Editing a nanobody against a Bacillaceae DUF2564 family protein

The target is a DUF2564 family protein from Bacillaceae, possibly one domain of it: MTRPSEERYGYNELKQVEMAIKSAEHMVGQATRSMDEGQLQAATQALEDAKKQYYDAFSHQTGVDQAFFEFSSELIDKLSHQLDEARD

The starting nanobody, numbered sequentially like the target, is: QVQLVESGGGSVQAGGSLRLSCAASGRTSSIRLMAWFRQAPGKERENVAVIIVRISVAYYAESVKGRFTISRDNAKNTVYLQMNSLKPEDTAVYYCAAAEKYIRDSEEPEKYDYWGQGTQVTVSS

Predicted complex (target, then binder):
């Protein structure tokens, strides 16, 4: 039985969270301007991916970066509200 | 500063369900994590689930994954633990805990700032 290759966790995972949030922000912005159902669905998926990346990084922490997790949670929360308001 | 009160414990037969509640009061805006722990007689207190309150992202111990769900009612400052498919090994006192910081070892009880009094869950075969 072969174990998966290990990547360097910590910094790379935090970068993945950052990138996922930026992607979700872009997708939410497009979807809320267009109100296109396909774009709203894509933005929803991008936000869920950002939450998954957040979860993975948090569960595999290499250190306790309070500022990063605080700021990232604020961004995710804001995007969630924007998307909820658009679908209302 | 923060008070936590658990409720919803009781006795149930194996295969049954219970929902625990943890009501938070006081300076609840300072809370970053909430968690459920449990302690069976003669055993150490162990983490069951953790939730990141702002975004409702959750973790679970492997022994409860797929059976238990932690969730939050933002309007009431209440966290729940839905326990399905209960087994006799789930018998324990269940404790709600809260932390004001993101913590590396969120399964470690000494890292949490506030604790409830506990609620007994008994699962009979």
């Amino acid at each position: 039985m072969t174990r998966p290759s290990e990547e360097r966790y910590g910094y790379n995972e935090l970068k993945q969270v950052e990138m996922a949030i930026k992607s979700a922000e872009h997708m939410v912005g497009q979807a809320t301007r267009s109100m296109d159902e396909g774009q709203l669905q894509a933005a929803t998926q991008a936000l869920e991916d950002a939450k998954k990346q957040y979860y993975d990084a948090f569960s595999h922490q290499t250190g306790v970066d309070q500022a990063f997790f605080e700021f990232s949670s604020e961004l995710i929360d804001k995007l969630s509200h924007q998307l909820d308001e658009a679908r209302d | 500063q923060v008070q936590l009160v658990e409720s919803g414990g009781g006795s149930v037969q194996a295969g049954g369900s219970l929902r625990l509640s943890c009501a938070a009061s006081g300076r609840t805006s300072s809370i970053r994590l909430m968690a459920w722990f449990r302690q069976a007689p003669g055993k150490e207190r162990e983490n069951v689930a953790v939730i990141i309150v702002r975004i409702s992202v959750a973790y679970y111990a492997e022994s409860v994954k797929g059976r238990f769900t932690i969730s939050r009612d933002n309007a009431k400052n209440t966290v729940y633990l839905q326990m399905n498919s209960l087994k006799p090994e789930d018998t324990a006192v269940y404790y709600c805990a809260a932390a004001e910081k993101y913590i590396r070892d969120s399964e470690e009880p000494e890292k949490y700032d506030y604790w409830g009094q506990g609620t007994q869950v008994t699962v009979s075969s």

Every structure and binding outcome here is a computed prediction, not a measurement.

The first candidate is Ile52→Tyr in the binder's CDR2, where the isoleucine packs against target Tyr54 and Phe58. The predicted verdict is greatly reduced binding. No reliable complex emerges, and my guess is that a phenol ring is too bulky to fit against these aromatics.

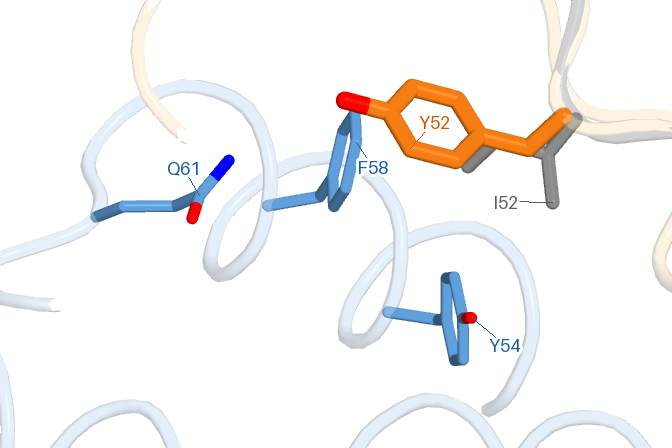
Ile52→Tyr overlaid on the earlier pose, with the old side chain gray, the new one orange, and target Tyr54, Phe58 and Gln61 blue. Throughout, dashed lines are the polar contacts of just the one model drawn; only those that persist from model to model count as bonds in the text.

Next comes Ile55→Tyr/Tyr59→Gly, both in CDR2. Ile55 rests on target Tyr54, Ser73 and Ile76, and Tyr59 on target Tyr55 and Phe58. This variant is predicted to be a far weaker binder than the template, the best design so far. It finds no convincing placement; crowding at 55 or the missing ring at 59 could be responsible.

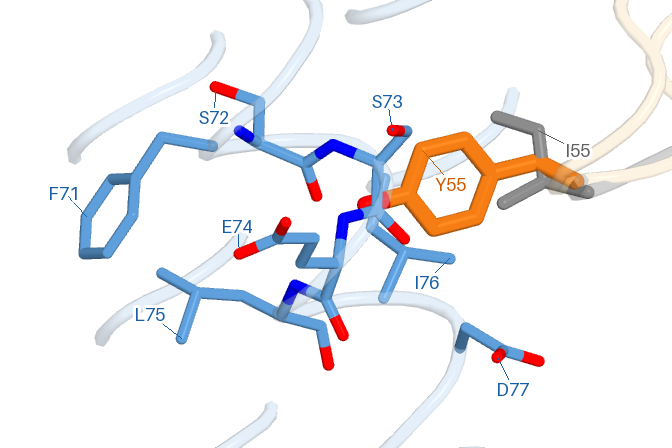
Ile55→Tyr overlaid on the earlier pose, near target Ser73, Ile76 and Asp77.

Arg32→Tyr changes a CDR1 residue that lies against target Glu70 and forms a salt bridge with it. Of the two, template and variant, the better predicted binder is the template, by far. The variant's docking is uncertain, plausibly because a neutral ring cannot replace the charge pairing.

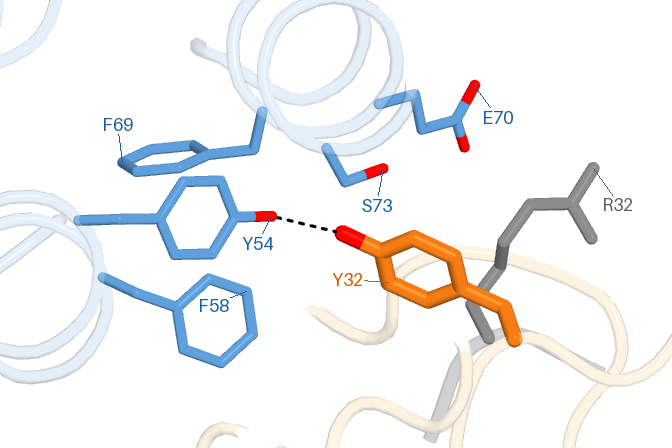
Arg32→Tyr, with target Phe69, Glu70 and Ser73.

Its neighbor is edited in Leu33→Phe; the leucine touches target Phe58. The computed verdict is a steep drop in binding. No dependable pose appears. Stacking aromatics sounds attractive, but there may be no room for a rigid ring here.

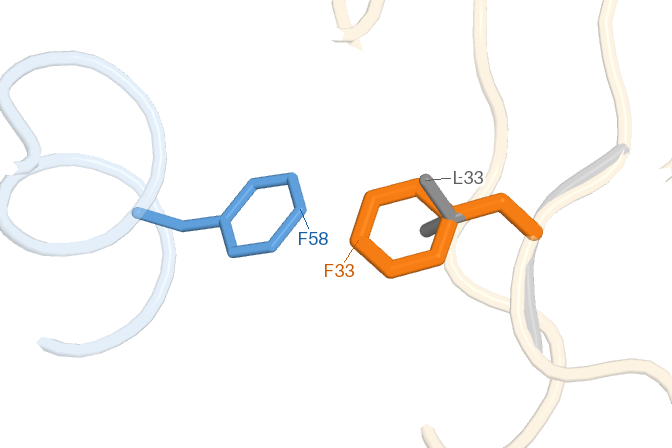
Leu33→Phe overlaid on the earlier pose, beside target Phe58.

Arg54→Lys alters a CDR2 arginine that lies along target Ser73, Glu74 and Asp77, salt-bridges Glu70 and Glu74, and hydrogen-bonds to Ser73 and the Glu70 backbone. The variant is modelled to bind about as well as the template, which stays. Lysine gives up the hydrogen bonds but keeps the packing and pairs with Glu74 and Asp77. This acidic stretch seems to accept either long cation.

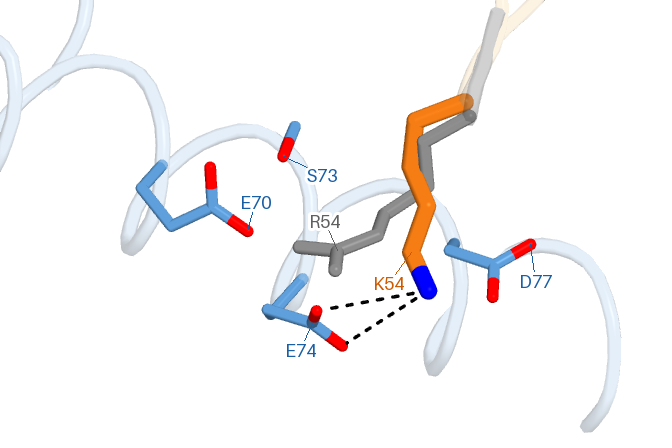
Arg54→Lys, with target Glu70, Ser73, Glu74 and Asp77.

In CDR3, the next candidate is Ala99→Thr/Arg104→Ala. Ala99 has no consistent target contact, and Arg104 only grazes the target's loop around Gln61, Thr62 and Val64. Between template and variant, the predictions strongly favor the variant, which becomes the template.

Thr99 still makes no steady contact, but Ala104 settles against target Gln61 and Thr62. Binder Tyr102 gains a backbone hydrogen bond to Gln61, while losing its packing on Gln66 and its bond to Glu70. A small side chain may let the loops draw closer, although this pair alone cannot assign the credit.

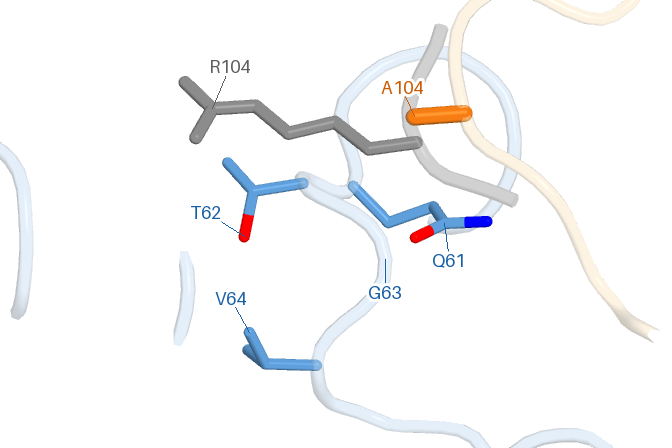
Arg104→Ala, with target Gln61, Thr62, Gly63 and Val64.

Arg54→Tyr/Tyr102→Phe changes the arginine paired with target Glu70 and Glu74, along with a central CDR3 tyrosine. That tyrosine packs on target Phe58, Phe69 and Glu70, hydrogen-bonds to Ser73, and makes backbone bonds with Gln61 and Gln66. The predicted verdict is much poorer binding. The complex is not modelled reliably, and losing either the charge or the hydroxyl might explain it.

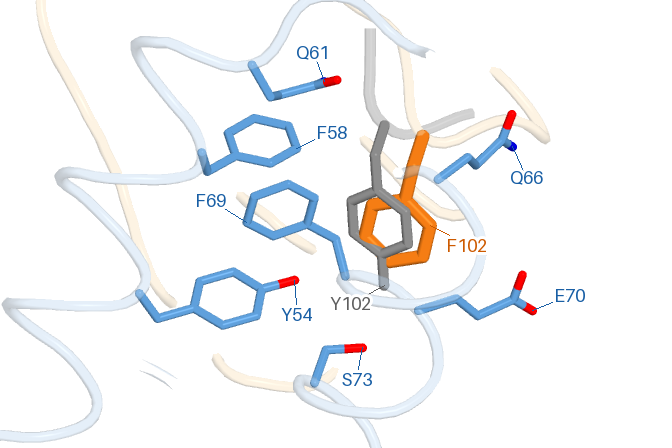
Tyr102→Phe, with target Phe58, Phe69, Glu70 and Ser73.

Ile55→Asp/Tyr102→Gln replaces the isoleucine on target Tyr54 and Ile76 and the ring on target Phe58 and Phe69. This variant is expected to bind far more weakly than the template. It has no trustworthy pose. Both edits put polar groups against hydrophobic surface, and the aspartate may also be repelled by target Asp77.

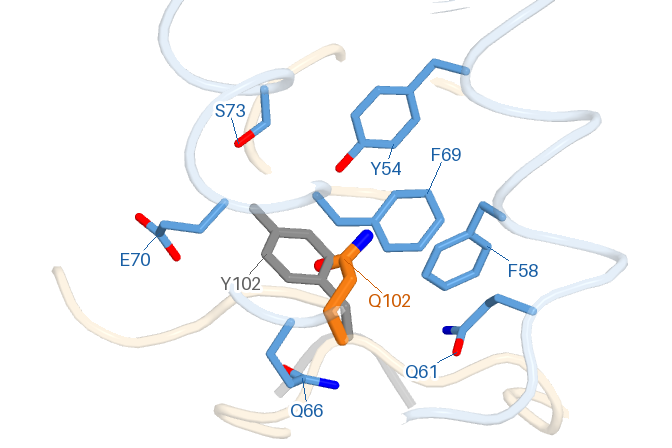
Tyr102→Gln overlaid on the earlier pose, with target Phe58, Gln66 and Phe69.

Ala58→Thr edits a CDR2 residue with no regular target contact. Of the two designs, the better predicted binder is the variant, and it takes over as template. Thr58 merely brushes target Tyr55, but binder Tyr59 now hydrogen-bonds to that residue's backbone, and Ile55 reaches target Asp77. I suspect an indirect effect, with the β-branched threonine steadying the CDR2 strand.

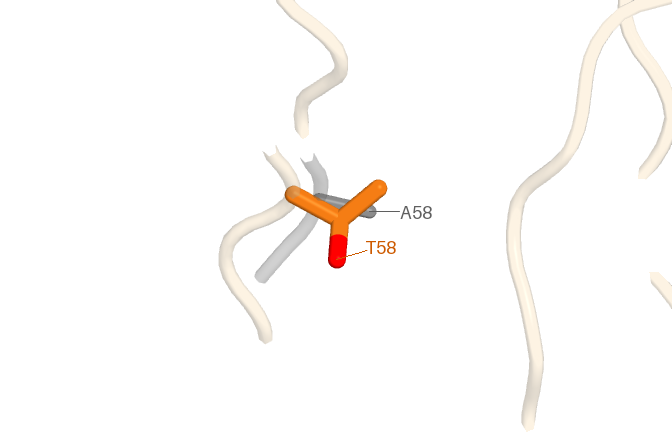
Ala58→Thr, with no target residue near enough to be drawn.

Then comes Ile55→Pro/Ala104→Arg. Ile55 sits on target Tyr54, Ser73, Ile76 and Asp77, and Ala104 on target Gln61 and Thr62. The computed verdict is sharply reduced binding. No credible arrangement is found; proline could distort CDR2, and arginine restores bulk beside the target's loop.

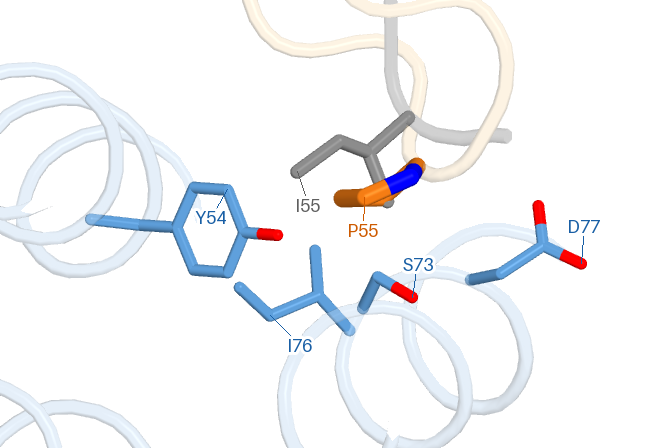
Ile55→Pro, with target Tyr54, Ser73, Ile76 and Asp77.

Val53→Gly/Ile55→Pro pairs the same replacement of Ile55 with an edit to a CDR2 valine that has no lasting target contact. The variant is predicted to be much weaker than the template. Its placement is again unresolved. The shared proline is a suspect, but glycine could loosen the loop too.

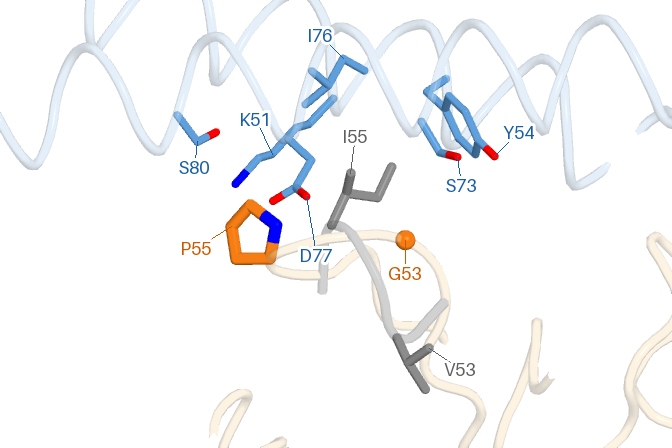
Val53→Gly/Ile55→Pro overlaid on the earlier pose, with target Lys51, Tyr54, Ser73 and Ile76.

Ile55→Val/Ser106→Arg trims that isoleucine and enlarges a CDR3 serine that skims target Phe58. Between the two designs, the predictions favor the variant, now the template. Val55 keeps target Tyr54, Ser73 and Ile76 but leaves Asp77, while Arg106 only lightly meets Phe58 and Ser59.

Elsewhere, binder Val57 gains target Tyr54 and Tyr102 regains its bond to Glu70, though Arg54 loses its Ser73 bond and Asp77 packing. Valine may seat CDR2 more snugly, or arginine may suit the acidic target; the edits are not separated.

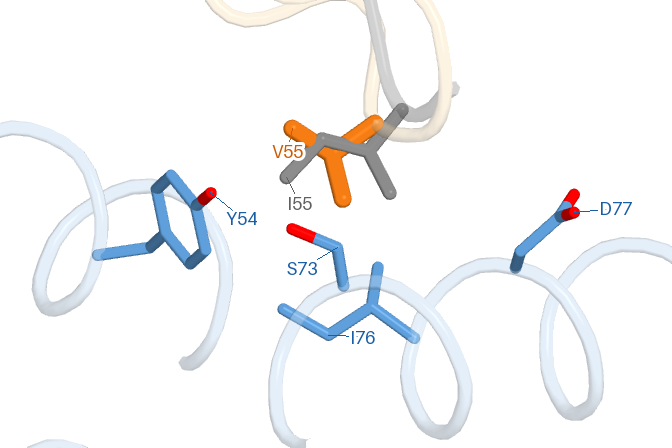
Ile55→Val, with target Tyr54, Ser73, Ile76 and Asp77.

Ile103→Gln changes a CDR3 residue that holds target Gln61 through a backbone hydrogen bond. The predicted verdict is a large loss of binding. Gln103 just grazes target Phe58 and Val64, and both residues 102 and 103 lose their backbone bonds to Gln61, despite some new packing by binder Tyr59 and Tyr102. The isoleucine probably shapes the loop so that its backbone meets the target.

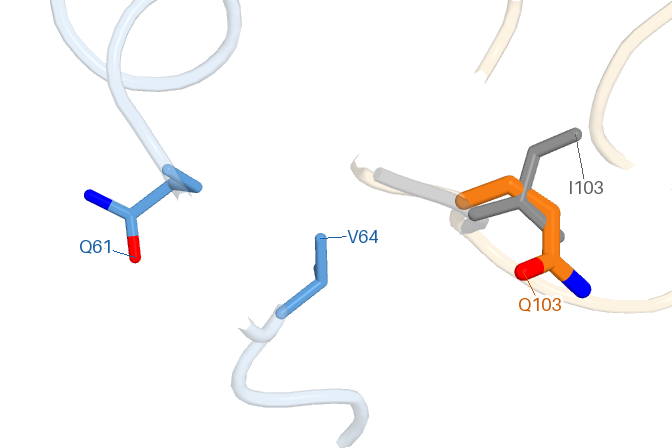
Ile103→Gln, with target Gln61 and Val64.

Tyr102→Thr removes the ring lying on target Phe58, Phe69 and Glu70, with its hydrogen bonds to Glu70 and Ser73. The variant is computed to be a far weaker binder than the template. Threonine retains only Phe58 and the backbone bond to Gln66, and binder Leu33, Val57 and Ile103 lose contacts too. It appears too short to span the site and support its neighbors.

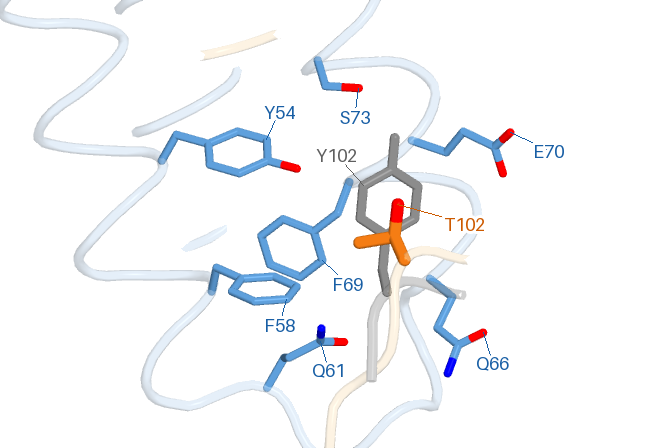
Tyr102→Thr, with target Phe58, Gln66, Phe69, Glu70 and Ser73.

Tyr102→Phe/Arg106→His edits the same tyrosine and the arginine lightly touching target Phe58 and Ser59. Of the two designs, the template is predicted to bind much better. Phe102 packs broadly but lacks the bonds to Glu70 and Ser73, the backbone bonds to target Gln61 disappear, and His106 hardly touches Phe58. The hydroxyl may help position CDR3, though the lost charge at 106 could also matter.

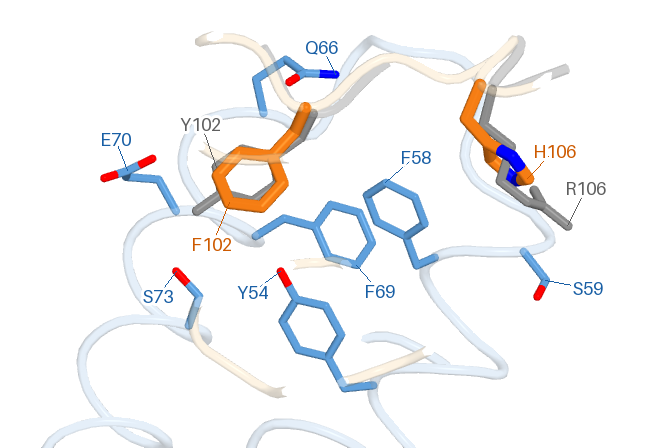
Tyr102→Phe/Arg106→His, with target Phe58, Ser59, Phe69, Glu70 and Ser73.

Ala104→Arg, on its own, replaces the alanine against target Gln61 and Thr62. The modelled verdict is greatly weakened binding. Arginine keeps both contacts and even hydrogen-bonds to the Thr62 backbone, but binder Tyr102 loses its bonds to target Gln61 and Glu70. Bulk here seems to displace CDR3, which suggests that alanine contributed to the earlier gain from Ala99→Thr/Arg104→Ala.

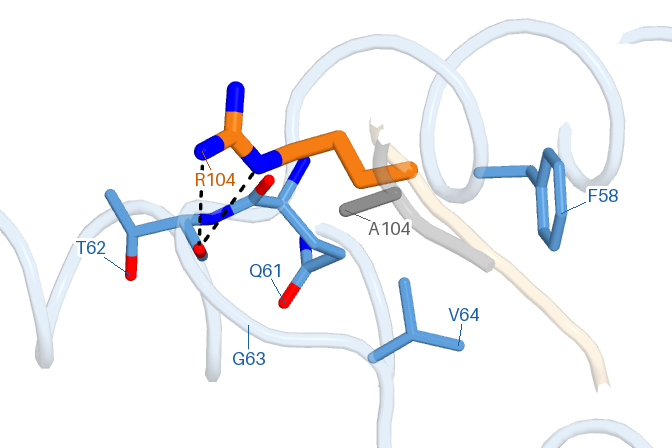
Ala104→Arg, with target Gln61, Thr62, Gly63 and Val64.

In Tyr59→Phe/Lys101→Gln, the tyrosine packs on target Tyr55 and Phe58 and bonds to the Tyr55 backbone, while the CDR3 lysine brushes target Gln66. The variant is predicted to bind much like the template, which is retained. Phe59 keeps the packing without the hydrogen bond, and Gln101 remains peripheral. The ring at 59 apparently matters more than its hydroxyl.

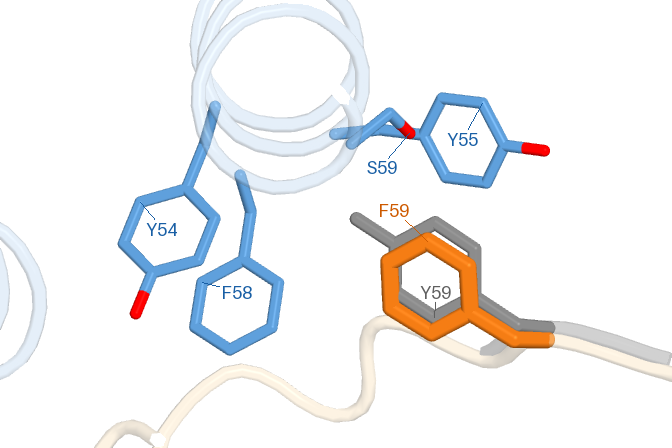
Tyr59→Phe, with target Tyr54, Tyr55, Phe58 and Ser59.

Val55→Leu/Tyr59→Lys changes the valine on target Tyr54, Ser73 and Ile76 and the ring on target Tyr55 and Phe58. Between template and variant, the predictions heavily favor the template. The variant cannot be placed with confidence. Leucine branches differently and lysine trades a flat ring for a charge, so either might spoil the fit.

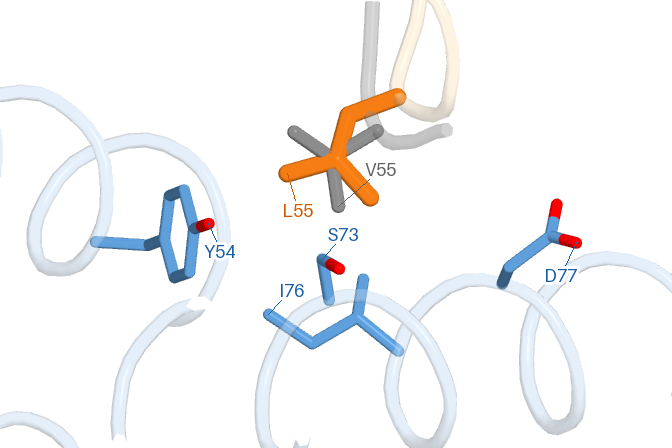
Val55→Leu, with target Tyr54, Ser73, Ile76 and Asp77.

Arg32→Lys/Ile52→Leu makes conservative swaps at the salt bridge to target Glu70 and the packing on target Tyr54 and Phe58. The predicted verdict is severely reduced binding. There is no reliable pose to explain why, but with charge and hydrophobicity preserved, shape probably matters at one or both positions.

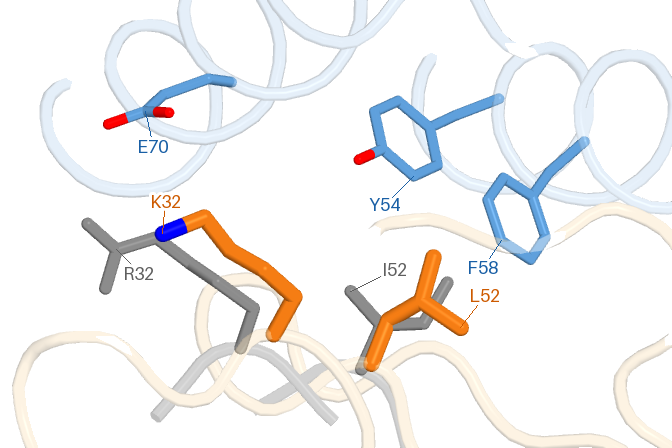
Arg32→Lys/Ile52→Leu, with target Tyr54, Phe58 and Glu70.

The best design overall carries Ile55→Val/Ala58→Thr/Ala99→Thr/Arg104→Ala/Ser106→Arg. It has a confidently modelled interface and is predicted to bind far better than the starting nanobody.

Its sequence is: QVQLVESGGGSVQAGGSLRLSCAASGRTSSIRLMAWFRQAPGKERENVAVIIVRVSVTYYAESVKGRFTISRDNAKNTVYLQMNSLKPEDTAVYYCAATEKYIADREEPEKYDYWGQGTQVTVSS

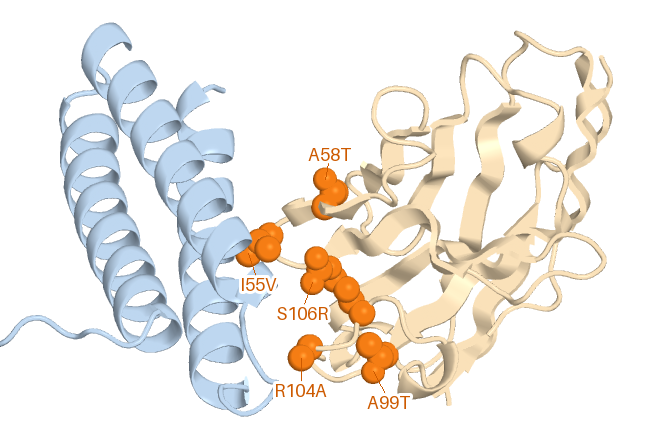
The final complex, with the target pale blue, the binder pale orange, and side chains that differ from the start as orange spheres.

On the target's helical patch of Tyr54, Tyr55, Phe58, Phe69 and Ile76, the predictions favor closely fitted hydrophobic side chains: binder Leu33, Ile52, a β-branched residue at 55, Val57, and an aromatic ring at 59. They favor tyrosine at 102, packing on target Phe58 and Phe69 while bonding to Ser73. For the target's acidic Glu70, Glu74 and Asp77, they favor arginine at binder position 32 and arginine or lysine at 54. Beside the target's Gln61 loop, they favor Ile103 and a small residue at 104, which appear to preserve backbone hydrogen bonding. Threonine at binder position 58 helps with little direct contact.

The predictions argue against aromatic rings at binder positions 32, 33 and 52, threonine at 102, glutamine at 103, and arginine at 104. Proline, aspartate, tyrosine or leucine at 55, and removing the ring at 59, also look unfavorable, though these were tried only alongside other edits.